User: Which surface does this nanobody cover? The target is a polymerase nucleotidyl transferase domain-containing protein from unclassified Elusimicrobiota.

Target sequence: MIDQEIVNRTIPILKSYGVARASIFGSFVRGEQTPKSDIDLLIQPPLGMTLFGLGGLCSDLEDALHRPVDLVQYDFIKPSLRKTIMNEKIDIL

Starting nanobody: QVQLVESGGGLVQPGRSLRLSCAASGYTLSRRLVAWYRQAPGKQRELVASIGSGGYINYADSVKGRFTISRDNGKNTVYLQMNSLKPEDTAVYYCNVNALDYWGQGTQVTVSS

Folding the sequences together gives this model.
């Protein structure tokens, strides 16, 4: 069960950074989350976004969601995890 | 008590400039995601510009090259410098801090000859 408050707070921040494609995956989509669980997001960064921009996005998401956020780019999913992540993800943006 | 106050709007001719201010009290804007939105009558509110906690800046395509967002931490204020204004820029402009889900009252910008 996805917490709709997490989704509702995430989408405006992603849009503010110019991100147009994103999904949530991991423990939150499997219903296995704890109060300390990271929020796992897949994103497609806009063309030209640097690691500096990604770091700022991560920080702003963590501030808004009050928990750690793990950002993964669709193009850089670890190959051994790709099938699992792509099968379980829920598109939010 | 958090307050966001937009100011600097007005009536100007096309091609002129305005600078909008978003001042906060009860909350520090430094290292926060702050965004400017605008809403014209009968239209949905749209993102104009944003500045992230680390300084990453994003603009809507319609304002790139004409508008500049900036932050003055000493004044706890975020600015939107609007150059080369066009009639289609006419709207109420709002600032927002997404971490607070809070909006100011807005400031009217009217660009008309």
């Amino acid at each position: 069960m996805i917490d709709q408050e997490i989704v509702n707070r995430t989408i405006p921040i992603l849009k503010s950074y110019g991100v147009a494609r994103a999904s949530i995956f991991g423990s939150f989509v499997r219903g296995e989350q704890t109060p300390k669980s990271d929020i796992d997001l897949l994103i497609q960064p806009p063309l030209g976004m640097t690691l500096f921009g990604l770091g700022g996005l991560c920080s702003d998401l963590e501030d808004a969601l009050h928990r750690p956020v793990d950002l993964v780019q669709y193009d850089f999913i670890k190959p051994s995890l790709r099938k699992t992540i792509m099968n379980e993800k829920i598109d939010i943006l | 008590q958090v307050q966001l106050v937009e100011s600097g709007g007005g009536l100007v001719q096309p091609g002129r400039s305005l600078r909008l201010s978003c001042a906060a009290s009860g909350y520090t804007l430094s290292r926060r995601l702050v965004a400017w939105y605008r809403q014209a009558p009968g239209k949905q509110r749209e993102l104009v510009a944003s500045i992230g906690s680390g300084g990453y800046i994003n603009y809507a395509d319609s304002v790139k090259g004409r508008f500049t967002i900036s932050r003055d931490n000493g004044k706890n204020t975020v600015y939107l410098q609007m150059n080369s204004l066009k009639p289609e820029d006419t709207a109420v402009y709002y600032c927002n801090v997404n971490a607070l889900d809070y909006w100011g009252q807005g400031t009217q910008v009217t660009v008309s000859s």

Reply: It covers a mostly helical surface: the target's Arg9, Ile13, Ser16 and Tyr17 on one stretch, and Met49, Gly53, Asp60 and Asp63 on another. All three binder CDRs take part, along with framework Leu47. Numbering is sequential along each chain, with no antibody scheme. Every structure and outcome here is computed, not measured.

User: In the opening round, is N58V/A99K favourable or unfavourable for binding?

Reply: Strongly unfavourable, as predicted. In the binder's CDR2, Val58 loses the hydrogen bond Asn58 makes to the target's Ser16 backbone. In CDR3, Lys99 trades a backbone hydrogen bond to target Arg9 for a salt bridge with Asp63. Either could be responsible, and the starting nanobody remains the working design.

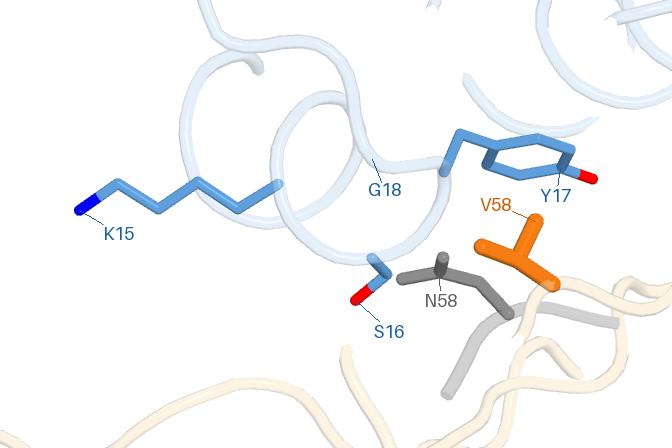
N58V beside target Ser16 and Tyr17, with the old side chain gray, the new one orange and target residues blue. Here and below, any dashes link polar atoms that lie close in one sampled model; the description keeps to bonds found in a majority of the models.

User: Does R32K make the association less stable?

Reply: No, predicted stability is about the same. Arg32 in CDR1 forms a salt bridge with target Asp63, while the shorter Lys32 finds no lasting contact, so that bridge seems dispensable here. The mutation is not kept.

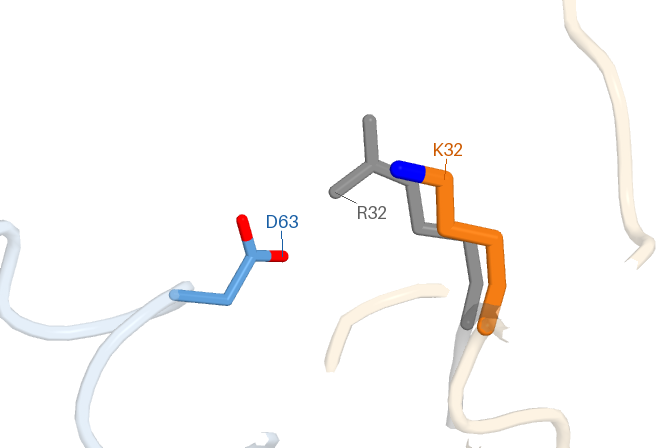
R32K with target Asp63.

User: Is binding better after S53R/A99V?

Reply: No, it is predicted to be much worse. Ser53 in CDR2 hydrogen-bonds to target Asp60 through both backbone and side chain. Arg53 keeps the backbone bond and reaches Asp63, but loses the side-chain bond. Val99 gives up the bond to target Arg9 and rests against Pro12 and Ile13. The new contacts apparently cannot cover those losses.

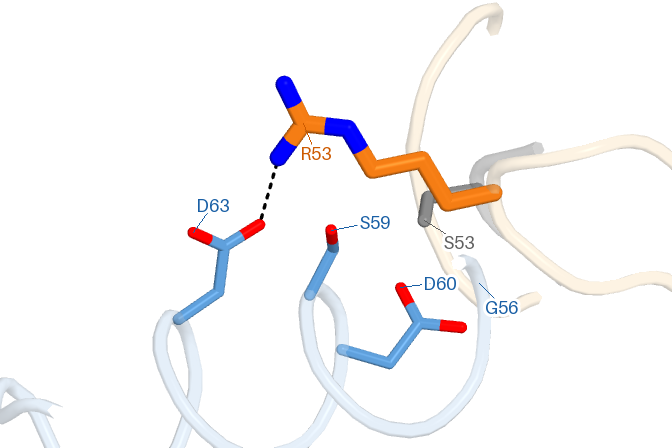
S53R with target Ser59, Asp60 and Asp63.

User: What is your verdict on N98L: a help, a hindrance or neither?

Reply: A predicted help, and it enters the working design. Asn98 in CDR3 lies against target Ile13, whereas Leu98 covers both Pro12 and Ile13. A nonpolar side chain probably suits that greasy patch better than an amide. Binder Ala99 also settles against target Asp63 and Ala64, and binder Leu33 exchanges Ser16 for Tyr17.

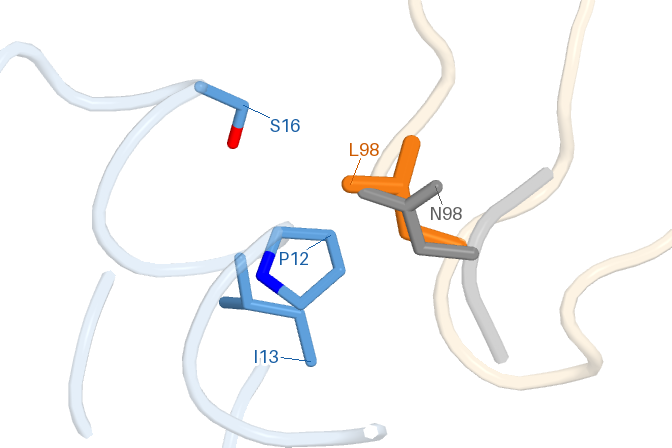
N98L with target Pro12, Ile13 and Ser16.

User: Is G52N favourable?

Reply: It is predicted to be highly unfavourable. Gly52 in CDR2 only grazes target Tyr17 and Asp60, yet with asparagine the binder has no reliable placement. There may be no room for a side chain, or the loop may need glycine's flexibility.

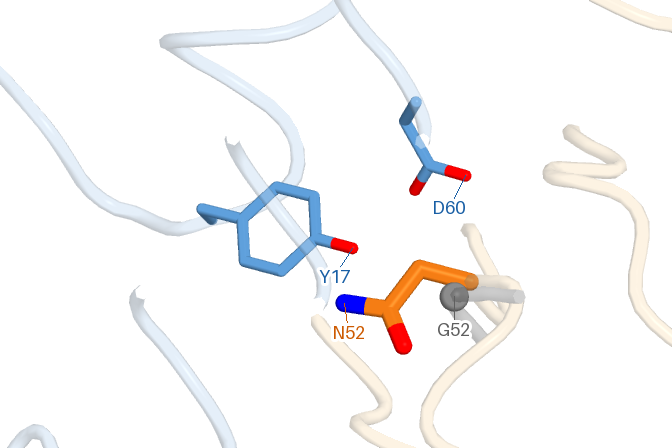
G52N near target Tyr17 and Asp60.

User: Does Y56S destabilise the complex?

Reply: Yes, the modelled association becomes less stable. The Tyr56 ring in CDR2 spans the target's Tyr17, Met49 and Gly53, but serine reaches only Tyr17. Losing that broad cover is the likely cost, so tyrosine stays.

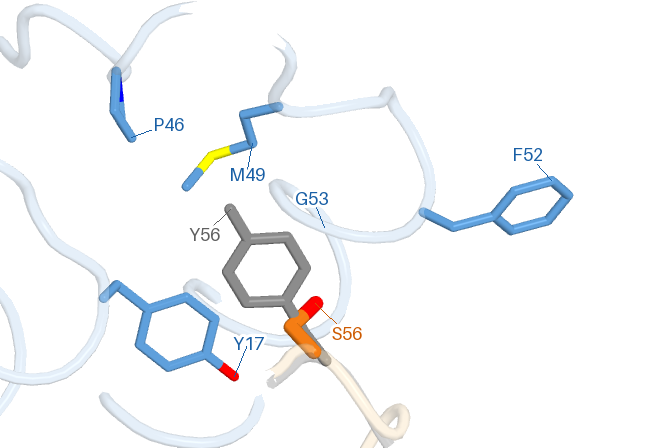
Y56S with target Tyr17, Met49 and Gly53.

User: Does S50Y/L100W improve binding?

Reply: No, the prediction is far worse. Ser50 in CDR2 sits against target Ser16 and hydrogen-bonds to its backbone, while Leu100 in CDR3 just brushes Arg9. With both large rings, no dependable pose emerges. Crowding is plausible, but neither mutation can be singled out.

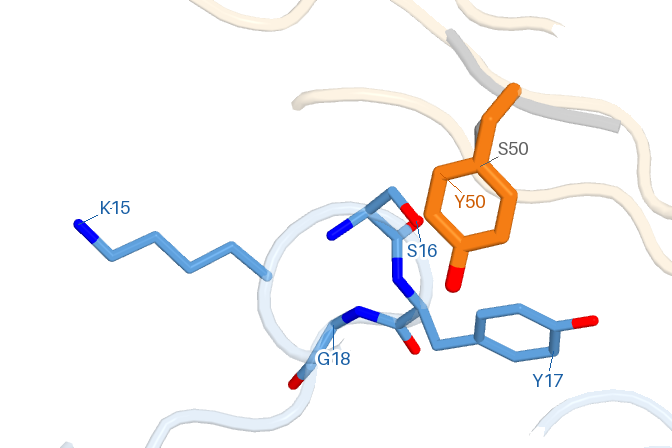
S50Y laid onto the earlier design's pose, near target Ser16 and Tyr17.

User: Does R32K/L100D help or hinder?

Reply: It is predicted to help, and both mutations join N98L in the working design. Lys32 now holds the salt bridge to target Asp63, and Asp100, like the leucine, hardly reaches target Arg9. The contacts therefore don't explain the gain. An acid near arginine could offer some attraction, but L100D is not tested alone, and R32K's neutral result comes from a different background.

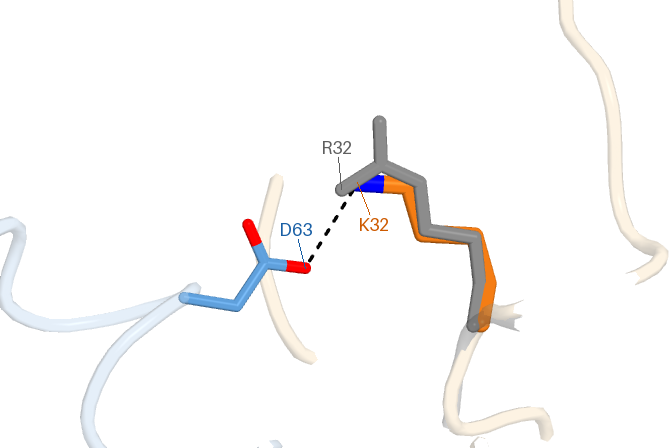
R32K with target Asp63.

User: How does N58R/L98H affect binding?

Reply: Very unfavourably, in the prediction. Arg58 touches target Tyr17 and Gly18 but loses the bond to the Ser16 backbone. His98 stays on Pro12 and Ile13 and bonds to Ser16, yet lacks the backbone bond to Arg9 that Leu98 makes in the working design. Both losses may contribute.

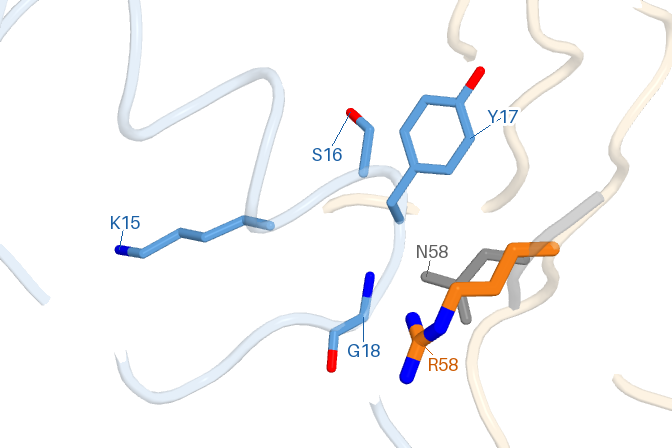
N58R with target Ser16, Tyr17 and Gly18.

User: Is the association less stable with S50A?

Reply: No, computed stability is about the same. Ala50 still fits against target Ser16 without serine's hydrogen bond, suggesting that small size matters more here than the hydroxyl. The working design keeps serine.

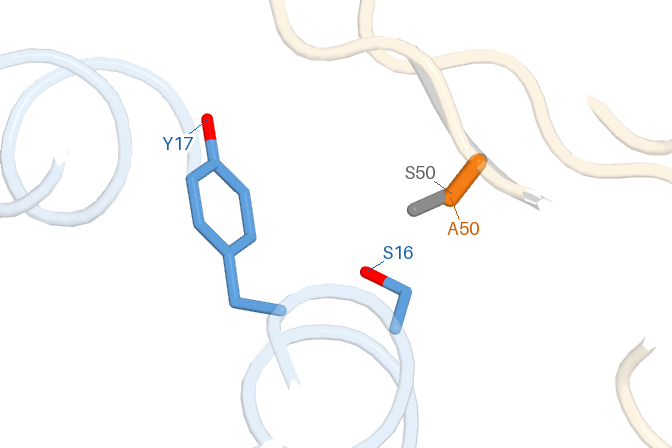
S50A with target Ser16 and Tyr17.

User: Is binding better after L33R/S53L?

Reply: No, it is expected to be much worse. Leu33 in CDR1 nestles among target Ile13, Tyr17 and Asp60, whereas Arg33 leaves Ile13 and Asp60 and hydrogen-bonds to Ser16. Leu53 loses both bonds to Asp60, and binder Leu98 slips off Ile13. The pair seems to loosen both target stretches at once.

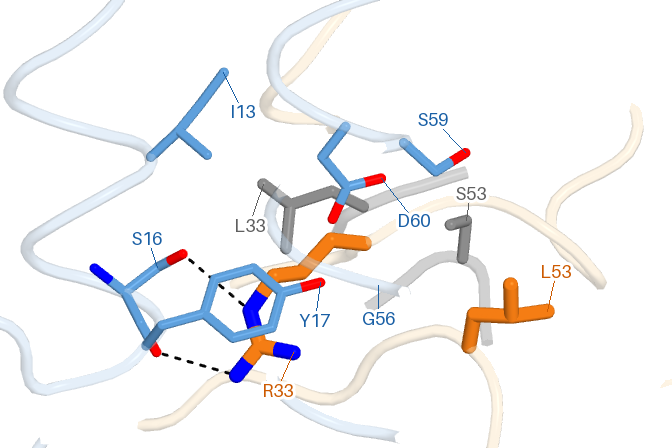
L33R/S53L with target Ile13, Ser16, Tyr17 and Asp60.

User: What is the verdict on N58Q/L98F?

Reply: A major predicted hindrance. Gln58 is only one carbon longer than asparagine, yet loses the bond to target Ser16 and the contact with Tyr17. Phe98 spreads over target Arg9, Pro12, Ile13 and Ala64 but drops the backbone bond to Arg9. Binder residues 33, 50 and 99 lose contacts too, so the extra bulk may disturb the fit.

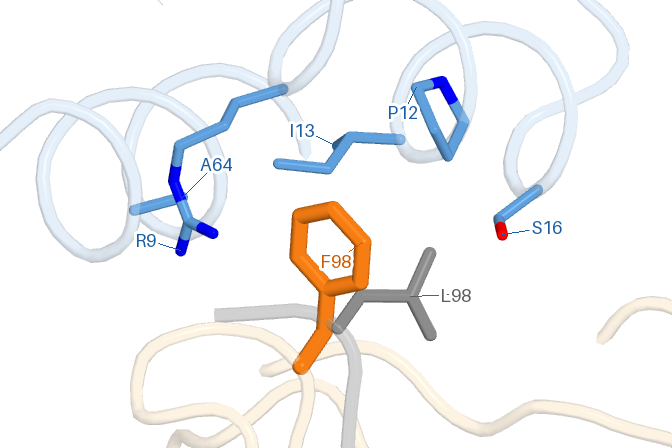
L98F with target Arg9, Pro12, Ile13 and Ala64.

User: Is S50L favourable or unfavourable?

Reply: Strongly unfavourable in the model. Leu50 touches target Ser16 and Tyr17, but it lacks serine's hydrogen bond, and binder Asn58 no longer rests against either residue. Since alanine manages without that bond, leucine probably costs by crowding its neighbour.

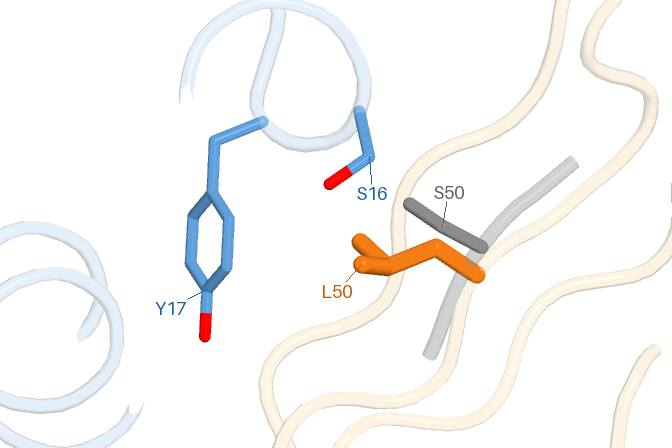
S50L with target Ser16 and Tyr17.

User: Does L98W/A99W make the association less stable?

Reply: Yes, far less stable, by prediction. The binder shifts, and Trp98 leaves the target's Pro12 and Ile13 for Asp63 and Ala64. Trp99 makes no persistent contact, and both backbone bonds to target Arg9 disappear. Two tryptophans look too large for this part of CDR3.

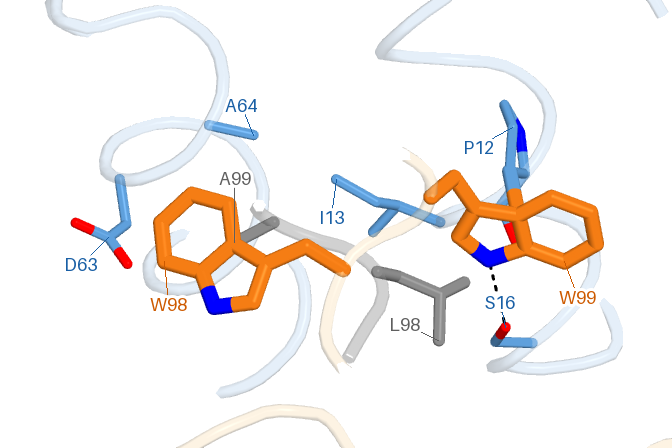
L98W/A99W with the old binder laid onto the new pose, near target Pro12, Ile13, Asp63 and Ala64.

User: Is binding better after S30R/G54S?

Reply: Not better; predicted binding is essentially unchanged. Position 30 in CDR1 stays clear of steady contact with either side chain. In CDR2, Ser54 leans on target Phe52, which glycine only skims. Both appear peripheral, and neither mutation is kept.

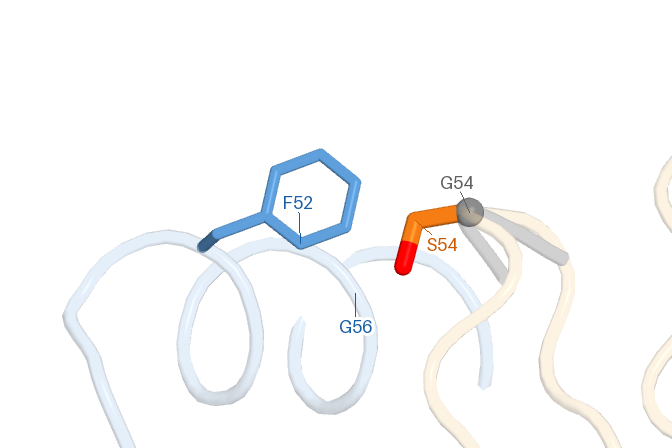
G54S with target Phe52 and Gly56.

User: Is Y56W a help or a hindrance?

Reply: Neither, really, as modelled. Trp56 keeps tyrosine's contacts with target Tyr17, Met49 and Gly53 and adds Thr50 and Phe52. Tyrosine seems to cover enough already, and it stays.

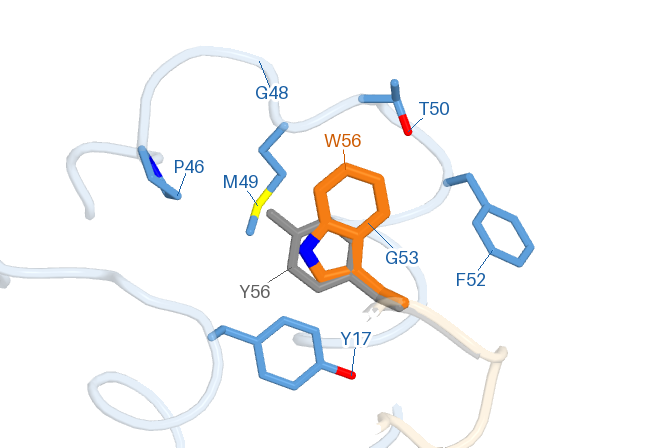
Y56W with target Tyr17, Met49, Thr50, Phe52 and Gly53.

User: Is L33R favourable on its own?

Reply: No, it is predicted to be very unfavourable. Arg33 gains hydrogen bonds to target Ser16 and Tyr17 and a salt bridge with Asp60. However, it gives up leucine's contact with Ile13, and binder Ser50 no longer presses against Ser16. Burying a charge in place of a snug hydrophobic group probably costs more than those bonds return.

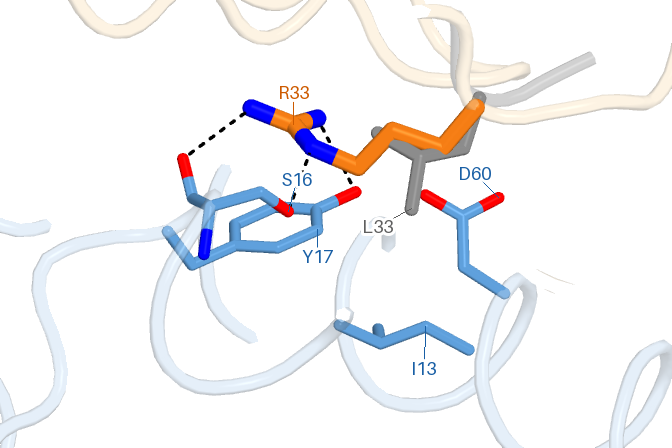
L33R with target Ile13, Ser16, Tyr17 and Asp60.

User: Does L33G/L98K weaken the association?

Reply: Yes, the predicted loss of stability is large, with no trustworthy pose. Both binder leucines normally touch target Ile13. Glycine removes one side chain and lysine brings a charge to the other site, which plausibly dismantles the hydrophobic centre.

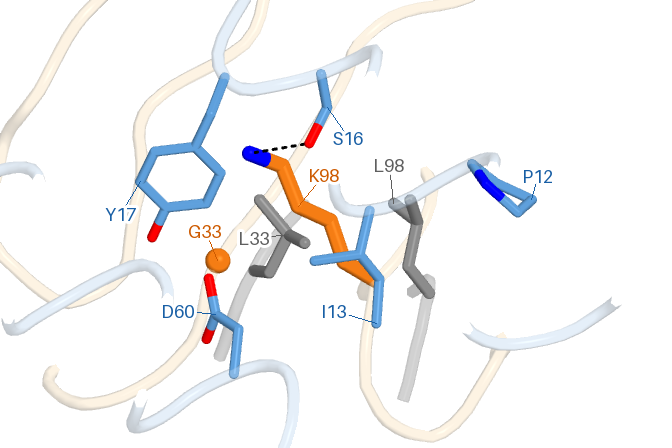
L33G/L98K with target Pro12, Ile13, Tyr17 and Asp60.

User: Is binding better after S53V/A99G?

Reply: No, it is predicted to be much worse, and the binder cannot be placed with confidence. Valine lacks the hydroxyl that Ser53 offers target Asp60. Glycine removes the methyl group that Ala99 sets against target Asp63 and Ala64, and may loosen CDR3. Their separate effects are unknown.

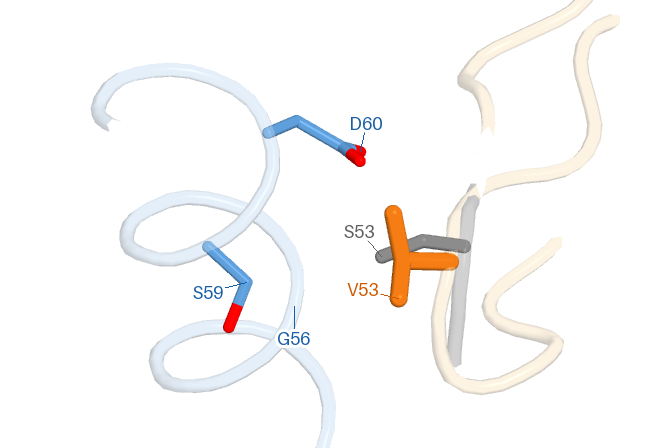
S53V with target Gly56, Ser59 and Asp60.

User: Which design comes out best overall?

Reply: The one carrying R32K/N98L/L100D. It is predicted to bind far better than the start, with a confidently modelled interface.

Final nanobody: QVQLVESGGGLVQPGRSLRLSCAASGYTLSRKLVAWYRQAPGKQRELVASIGSGGYINYADSVKGRFTISRDNGKNTVYLQMNSLKPEDTAVYYCNVLADDYWGQGTQVTVSS

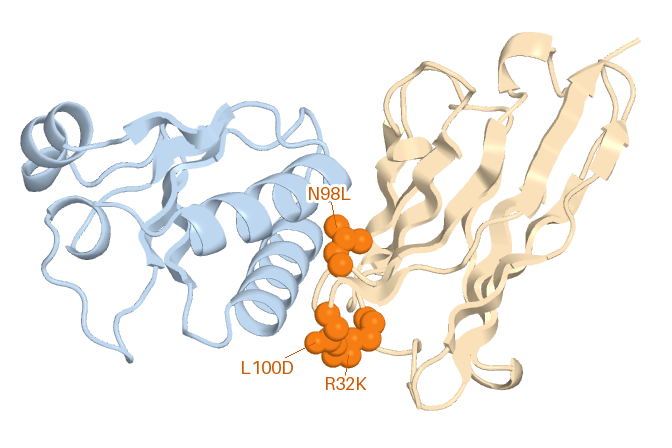
The whole final complex, target pale blue and binder pale orange, with side chains that differ from the start as orange spheres.

User: What does this target want from a binder?

Reply: The predictions favour leucines at binder positions 33 and 98, covering the target's Pro12, Ile13 and Tyr17, and an aromatic ring at 56 over Tyr17 and Met49. They favour a small residue at 50, against target Ser16, and glycine at 52.

The best design also keeps binder Ser53 bonded to target Asp60, Asn58 to the Ser16 backbone, and the backbones of Leu98 and Ala99 to Arg9. Replacements at 53, 58 and 99 all fare badly, though always in pairs, so each one's importance is less certain. Lys32, facing target Asp63, and Asp100 are favoured together.

The predictions argue against arginine at 33, bulk at 50, a small polar residue at 56 and paired large rings at 98 and 99. Extra contacts or salt bridges bring no predicted gain when they come at the expense of this close fit.